The target is the ATP-dependent Clp protease adapter protein ClpS from Alkalispirochaeta.

Target sequence: MGRTESPDRAVDRAIRELVQEPKRYRVILHNDNYTTMDFVVEVLRLVFHKSPVESHAIMMKIHKTGQGIVGVYSYDIAATRAARTRSLAKEGGYPLKCTIEEVS

Starting minibinder sequence: SEGLPLTEEQIDILANFYKRNPEYGLAYAIHQLKKAGVSLRALARLVKRLIRDMGKEEFKRKFSAPIEYYGIPDELLDPDADLDALAARFAR

Backbone model:
């Protein structure tokens, strides 16, 4: 069935899509020349609840490869943790970049 | 110019759905509706409807993302705010 979309129909389509199975999002930390390794480990422990060993391993991957996947979550959790990371980085004076992206 | 409105029927559908299914994620809903072109004012109306229906404490308990991460200016979320009077300030 073809659709001649009014604004209400475009929004109705978006609403129908919202009831589908929720998508997952990966959170990514990006390397830079100013954020300390200790701060990255602190974020991984405090915001992402990683063990000390796992935090160090992820931090080293970010340092060596330019970025690292921290975890995969619902959008609400991913967006919240990314926002908290950015807030902590701002408070600490670091330019640490944290992004999220859809897995599927 | 400021984005698409939500009709009262659409707000009813969304509010009833998320009250019954908070695990689907209200921040996600806001993100997807923004991508579809829905205005911040309309999104604020939806959020305020949910807060009015549930109360502040149940809203905070049921939805995992804190409201400050929705990307909606706090002034639009004030329960006493006149969203029509504020529209010109946030139309950009």
């Amino acid at each position: 069935m073809g659709r001649t979309e009014s604004p209400d129909r475009a929004v109705d389509r978006a609403i129908r899509e919202l009831v589908q199975e929720p998508k997952r999002y990966r959170v990514i930390l990006h390397n830079d020349n100013y954020t300390t390794m200790d701060f990255v480990v602190e974020v991984l422990r405090l915001v992402f609840h990683k063990s000390p060993v796992e935090s160090h391993a992820i931090m080293m991957k970010i340092h060596k490869t330019g970025q690292g996947i921290v975890g995969v979550y619902s959008y609400d959790i991913a967006a919240t943790r990314a926002a908290r990371t950015r807030s902590l980085a701002k408070e600490g004076g670091y330019p640490l970049k944290c992004t999220i992206e859809e897995v599927s | 110019s400021e984005g698409l409105p939500l009709t009262e029927e659409q707000i009813d559908i969304l509010a009833n759905f998320y009250k019954r299914n908070p695990e689907y994620g209200l921040a996600y809903a806001i993100h997807q509706l923004k991508k579809a072109g829905v205005s911040l004012r309309a999104l604020a109306r939806l959020v305020k409807r949910l807060i009015r229906d549930m109360g502040k404490e149940e809203f905070k308990r049921k939805f995992s993302a804190p409201i400050e991460y929705y990307g909606i200016p706090d002034e639009l979320l004030d329960p006493d705010a006149d969203l029509d009077a504020l529209a010109a300030r946030f139309a950009r």

All structures and outcomes here are computed predictions, and none has been tested by experiment.

The first trial makes the change F17H in the binder's first helix, where F17 packs against target V19. This change should make binding weaker. H17 keeps the V19 contact and adds a hydrogen bond to the backbone of target L18, but binder Y28 loses contact with target Y75. The new bond probably does not repay the loss of hydrophobic packing.

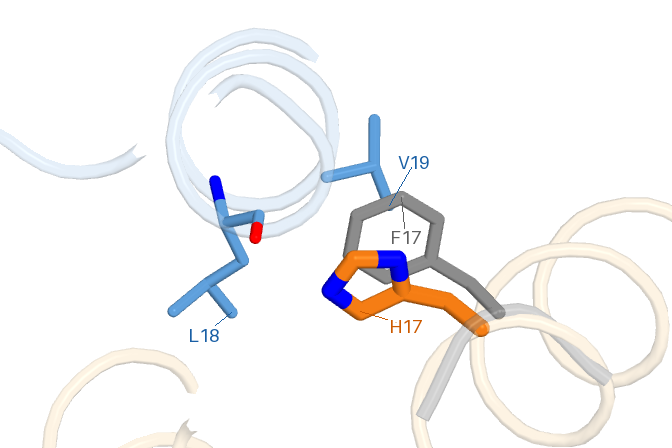
F17H is overlaid on the new pose beside target L18 and V19, with the old side chain gray, the new one orange and target residues blue. Here and below, any dashes link polar atoms that lie close in one sampled model; the description keeps to bonds found in a majority of the models.

G25S changes a binder loop glycine that only grazes target D76. The variant is predicted to bind far less strongly than the running best, still the starting design. No reliable pose emerges. Glycine may permit a turn that positions binder residues 26 to 28, whose backbone hydrogen-bonds to D76.

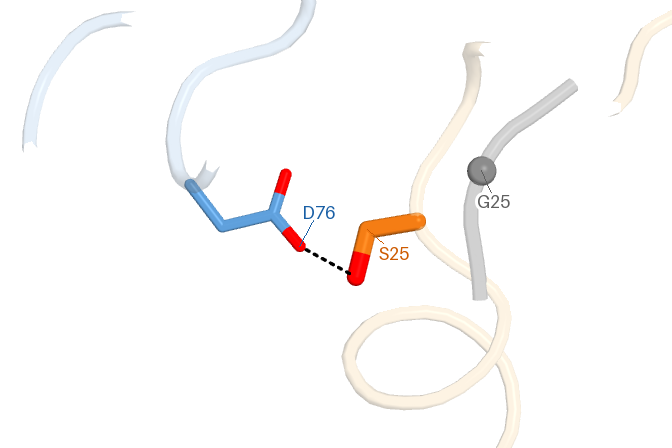
G25S is shown with target D76.

L14I/Y69R alters binder L14, which rests on target I15 from the first helix, and Y69, which makes no consistent target contact from the fourth. Against the running best, the variant loses on predicted affinity. I14 still meets I15, and R69 reaches target A79. These contacts do not explain the loss, and neither change can be singled out.

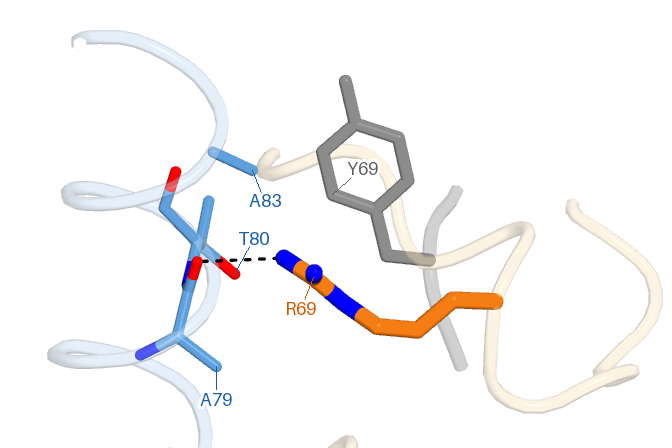
Y69R is overlaid on the new pose near target A79, T80 and A83.

In P5D/Y18N, binder P5 is a loop residue without a lasting target contact, while binder Y18, in the first helix, brushes target L18. Adding the pair should make binding much weaker. The variant has no dependable placement on the target. Losing the aromatic ring may matter, although this trial cannot separate the changes.

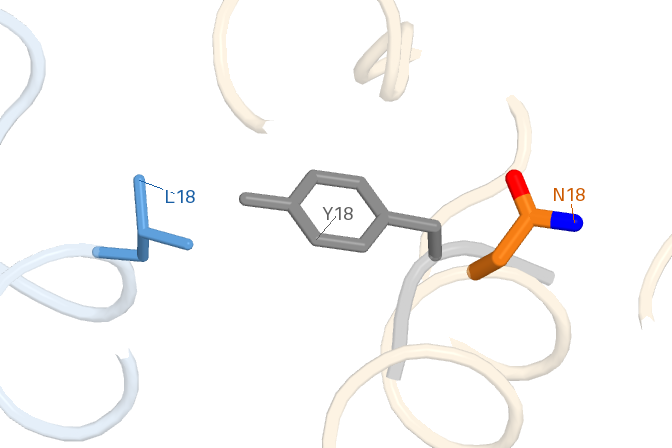
Y18N is overlaid on the earlier pose beside target L18.

Y28V replaces a tyrosine in the binder's second helix that packs against target L18 and Y75 and hydrogen-bonds through its backbone to D76. Modelled binding is far less strong than for the running best, and the pose becomes uncertain. Valine is probably too short to bridge L18 and Y75, and it is also less suited to a helix.

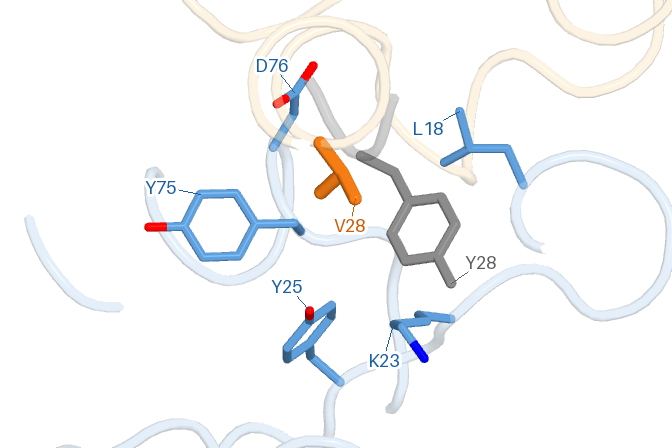
Y28V is shown with target L18, K23, Y25, Y75 and D76.

L14A shortens the binder leucine lying against target I15. Against the running best, this variant loses heavily on predicted affinity. No convincing complex is obtained. Alanine likely leaves a gap in the hydrophobic packing, consistent with the milder loss in the variant carrying the bulkier I14.

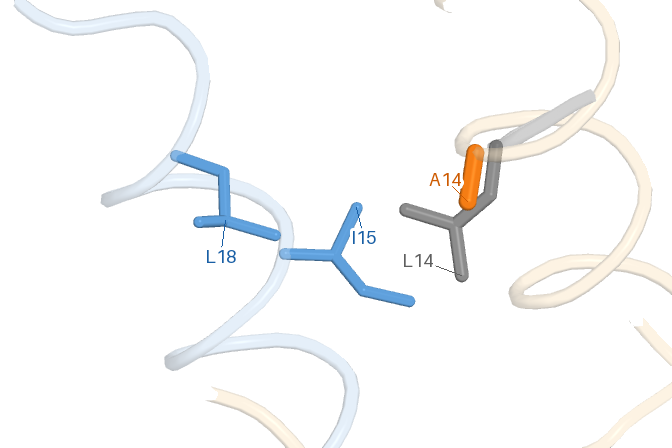
L14A is overlaid on the earlier pose near target I15 and L18.

Y18L returns to the binder tyrosine at the edge of target L18. This change alone should make binding much weaker. The binder finds no well-defined position. Both replacements of Y18 fare badly despite its marginal contact, which suggests that the tyrosine supports the binder's own structure in a way hydrophobicity alone cannot.

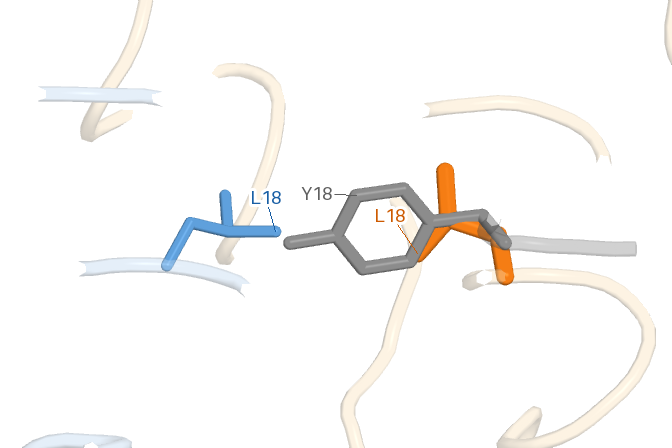
Binder Y18L is shown with target L18.

A29F enlarges an alanine in the binder's second helix that sits against target L18. The variant is expected to bind far less strongly than the running best. Its docking is unresolved, plausibly because the ring does not fit where the helix approaches L18.

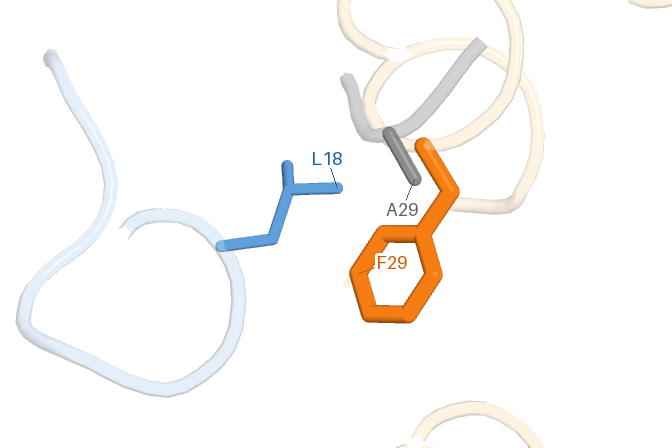
A29F is shown with target L18.

L26A trims a leucine in the same binder helix whose backbone hydrogen-bonds to target D76. Against the running best, the variant loses on computed affinity. A26 retains that bond, so the target contacts give no explanation. The leucine side chain may help hold the helix in place.

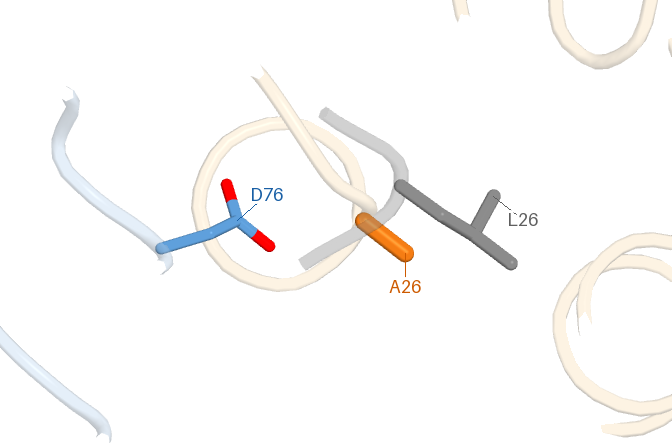
L26A is shown with target D76.

A29Y puts tyrosine in place of the binder alanine facing target L18. The change should make binding much weaker. No trustworthy pose results. As with phenylalanine, crowding is the likely cause, and a hydroxyl offers no remedy.

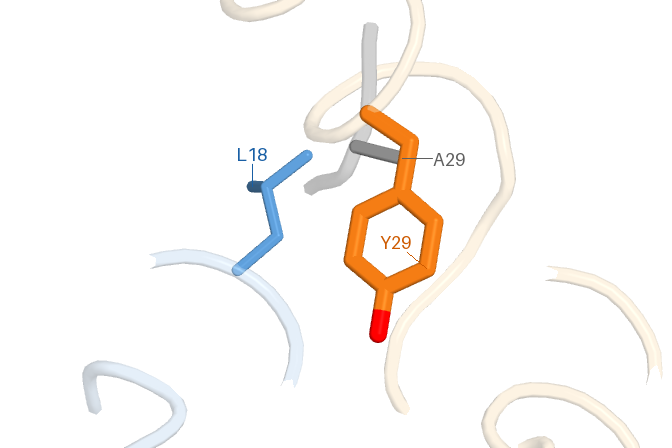
A29Y is shown with target L18.

A29E introduces a charge at the same contact with target L18. Predicted binding is far less strong than for the running best, again without a settled pose. Glutamate would place a carboxylate against a hydrophobic surface, but all three replacements are larger than alanine, making limited space the simplest shared explanation.

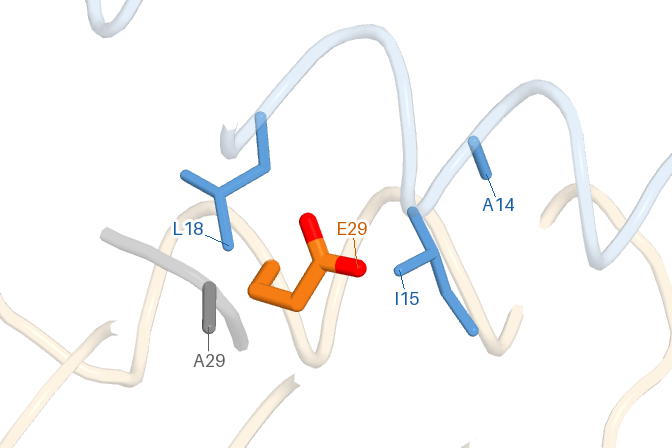
A29E is shown with target A14, I15 and L18.

L6E/T7V changes the loop before the binder's first helix, where L6 lightly touches target V11 and T7 has no regular target partner. Against the running best, the variant loses by a wide margin on predicted affinity. Its position on the target is unclear. A charge near V11 or the loss of a possible helix-capping threonine could be responsible, but neither is tested alone.

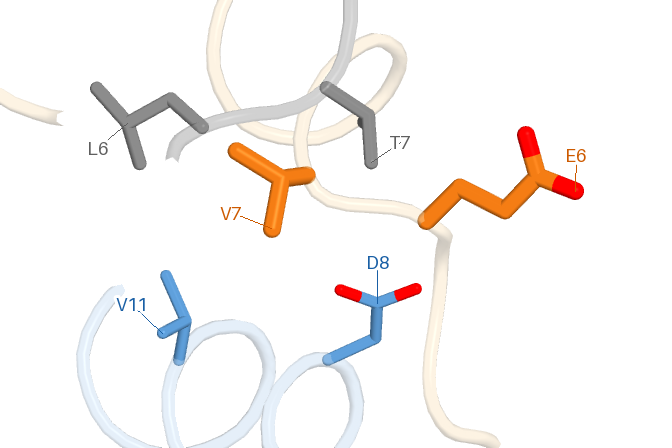
L6E/T7V is overlaid on the earlier pose near target D8 and V11.

P66A removes a proline from the binder's fourth helix that just reaches target T80. This change should make binding much tighter, and the variant becomes the running best. A66 itself only skims target D76, and the gains lie elsewhere. Binder A27 now packs against D76, the backbone of binder A65 hydrogen-bonds to target T80, and binder E68 packs against T80. Removing proline's backbone constraint probably lets the fourth helix settle against the target.

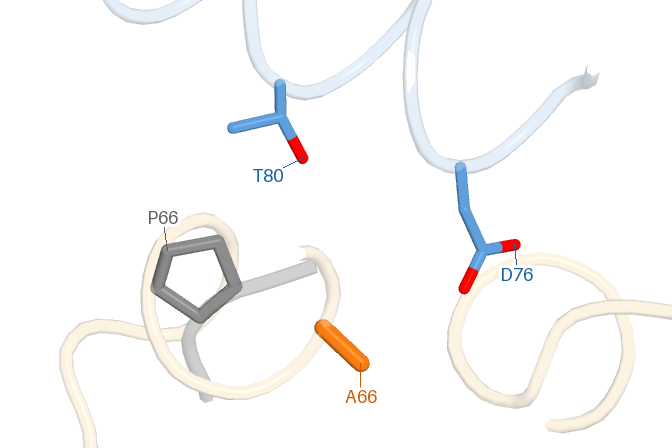
P66A is shown with target D76 and T80.

Y24K, made on the P66A design, replaces a binder loop tyrosine that covers target V19 and P22. The variant is predicted to bind far less strongly than the running best. K24 keeps the P22 contact but loses V19. A flexible, charged chain seems a poor substitute for a broad ring on this nonpolar patch.

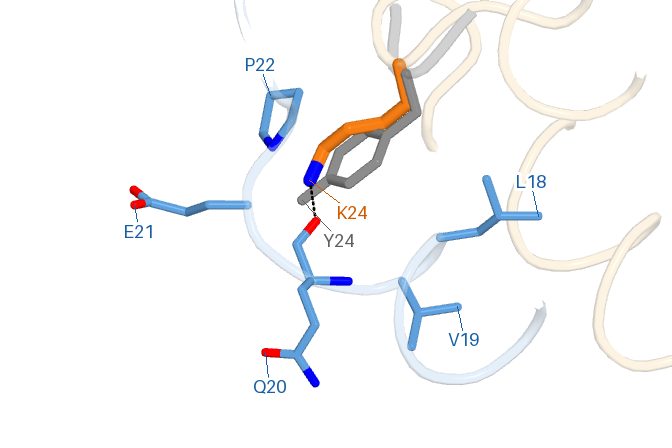
Y24K is shown with target L18, V19, Q20, E21 and P22.

Q32N/A65L changes binder Q32, which lies against target L18 from the second helix, and A65, which touches target D76 and hydrogen-bonds through its backbone to T80. Against the running best, the variant wins on predicted affinity, and both changes are carried forward. N32 stays on L18, while L65 keeps the hydrogen bond and packs across D76, I77 and T80. Binder Y28 gains packing against target P22 and K23 and a hydrogen bond to the K23 backbone, although binder Y69 leaves T80. Fuller coverage by leucine is a plausible reason, but the gain belongs to the pair.

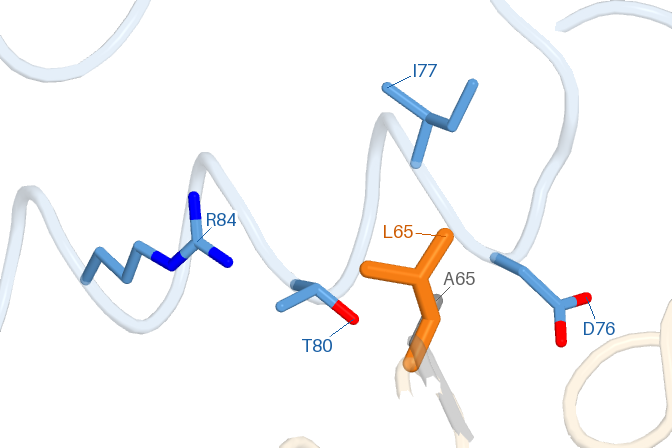
A65L is shown with target D76, I77, T80 and R84.

Y69F/P79A alters binder Y69, now resting on target A79 and A83, and binder P79, a loop residue with no persistent target contact. Adding the pair should leave binding about the same, and the running best stands. F69 touches the same alanines, and binder A79 remains unengaged. The tyrosine hydroxyl appears to contribute little on this nonpolar surface.

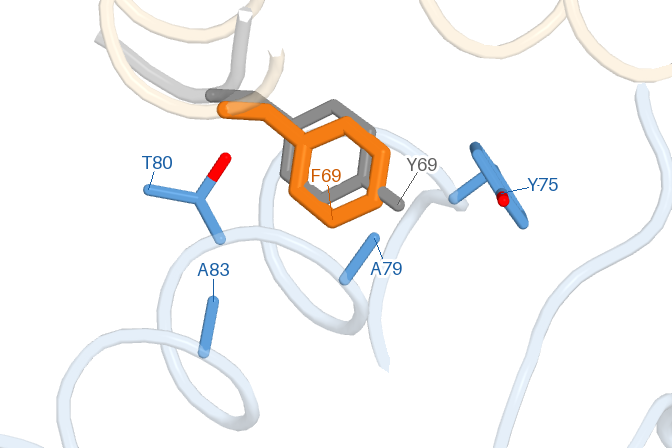
Y69F is shown with target Y75, A79, T80 and A83.

The best design overall carries Q32N/A65L/P66A. It has a confidently modelled interface and is predicted to bind far more strongly than the starting design.

Final sequence: SEGLPLTEEQIDILANFYKRNPEYGLAYAIHNLKKAGVSLRALARLVKRLIRDMGKEEFKRKFSLAIEYYGIPDELLDPDADLDALAARFAR

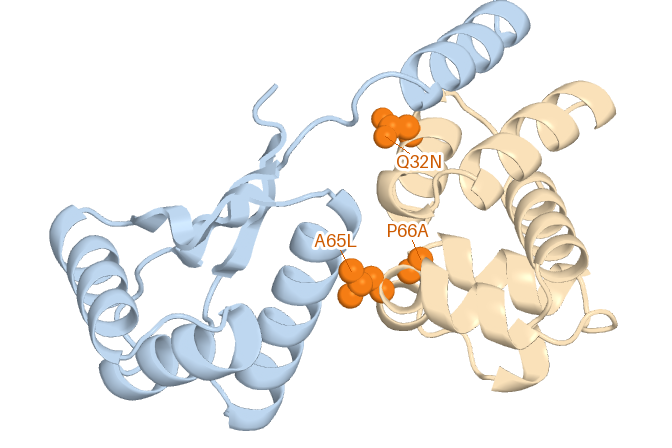
The final complex is shown with the target pale blue, the binder pale orange and side chains that differ from the start as orange spheres.

The predictions favor a binder that covers two regions of ClpS. On the largely hydrophobic stretch from target V11 to P22, they favor leucine at binder position 14 against I15, aromatic rings at 17 and 24 against V19, and a small alanine at 29 against L18. Binder Y18 is worth retaining despite its slight contact. The large ring of binder Y28 links this stretch to target Y75.

In the second region, target Y75 to R84, the favored designs present the backbone of binder residues 26 to 28 to D76, keeping G25 and L26. The binder's fourth helix does best with alanine at 66, and the best design places L65, introduced together with N32, over target I77 and T80. Binder E68 forms a salt bridge with target R84, though its value is untested, and either tyrosine or phenylalanine appears acceptable at binder position 69. The predictions argue against proline at 66, larger residues at 29, shortening the side chains at 14, 26 or 28, and replacing the nonpolar contacts around target V19 with more polar or charged groups.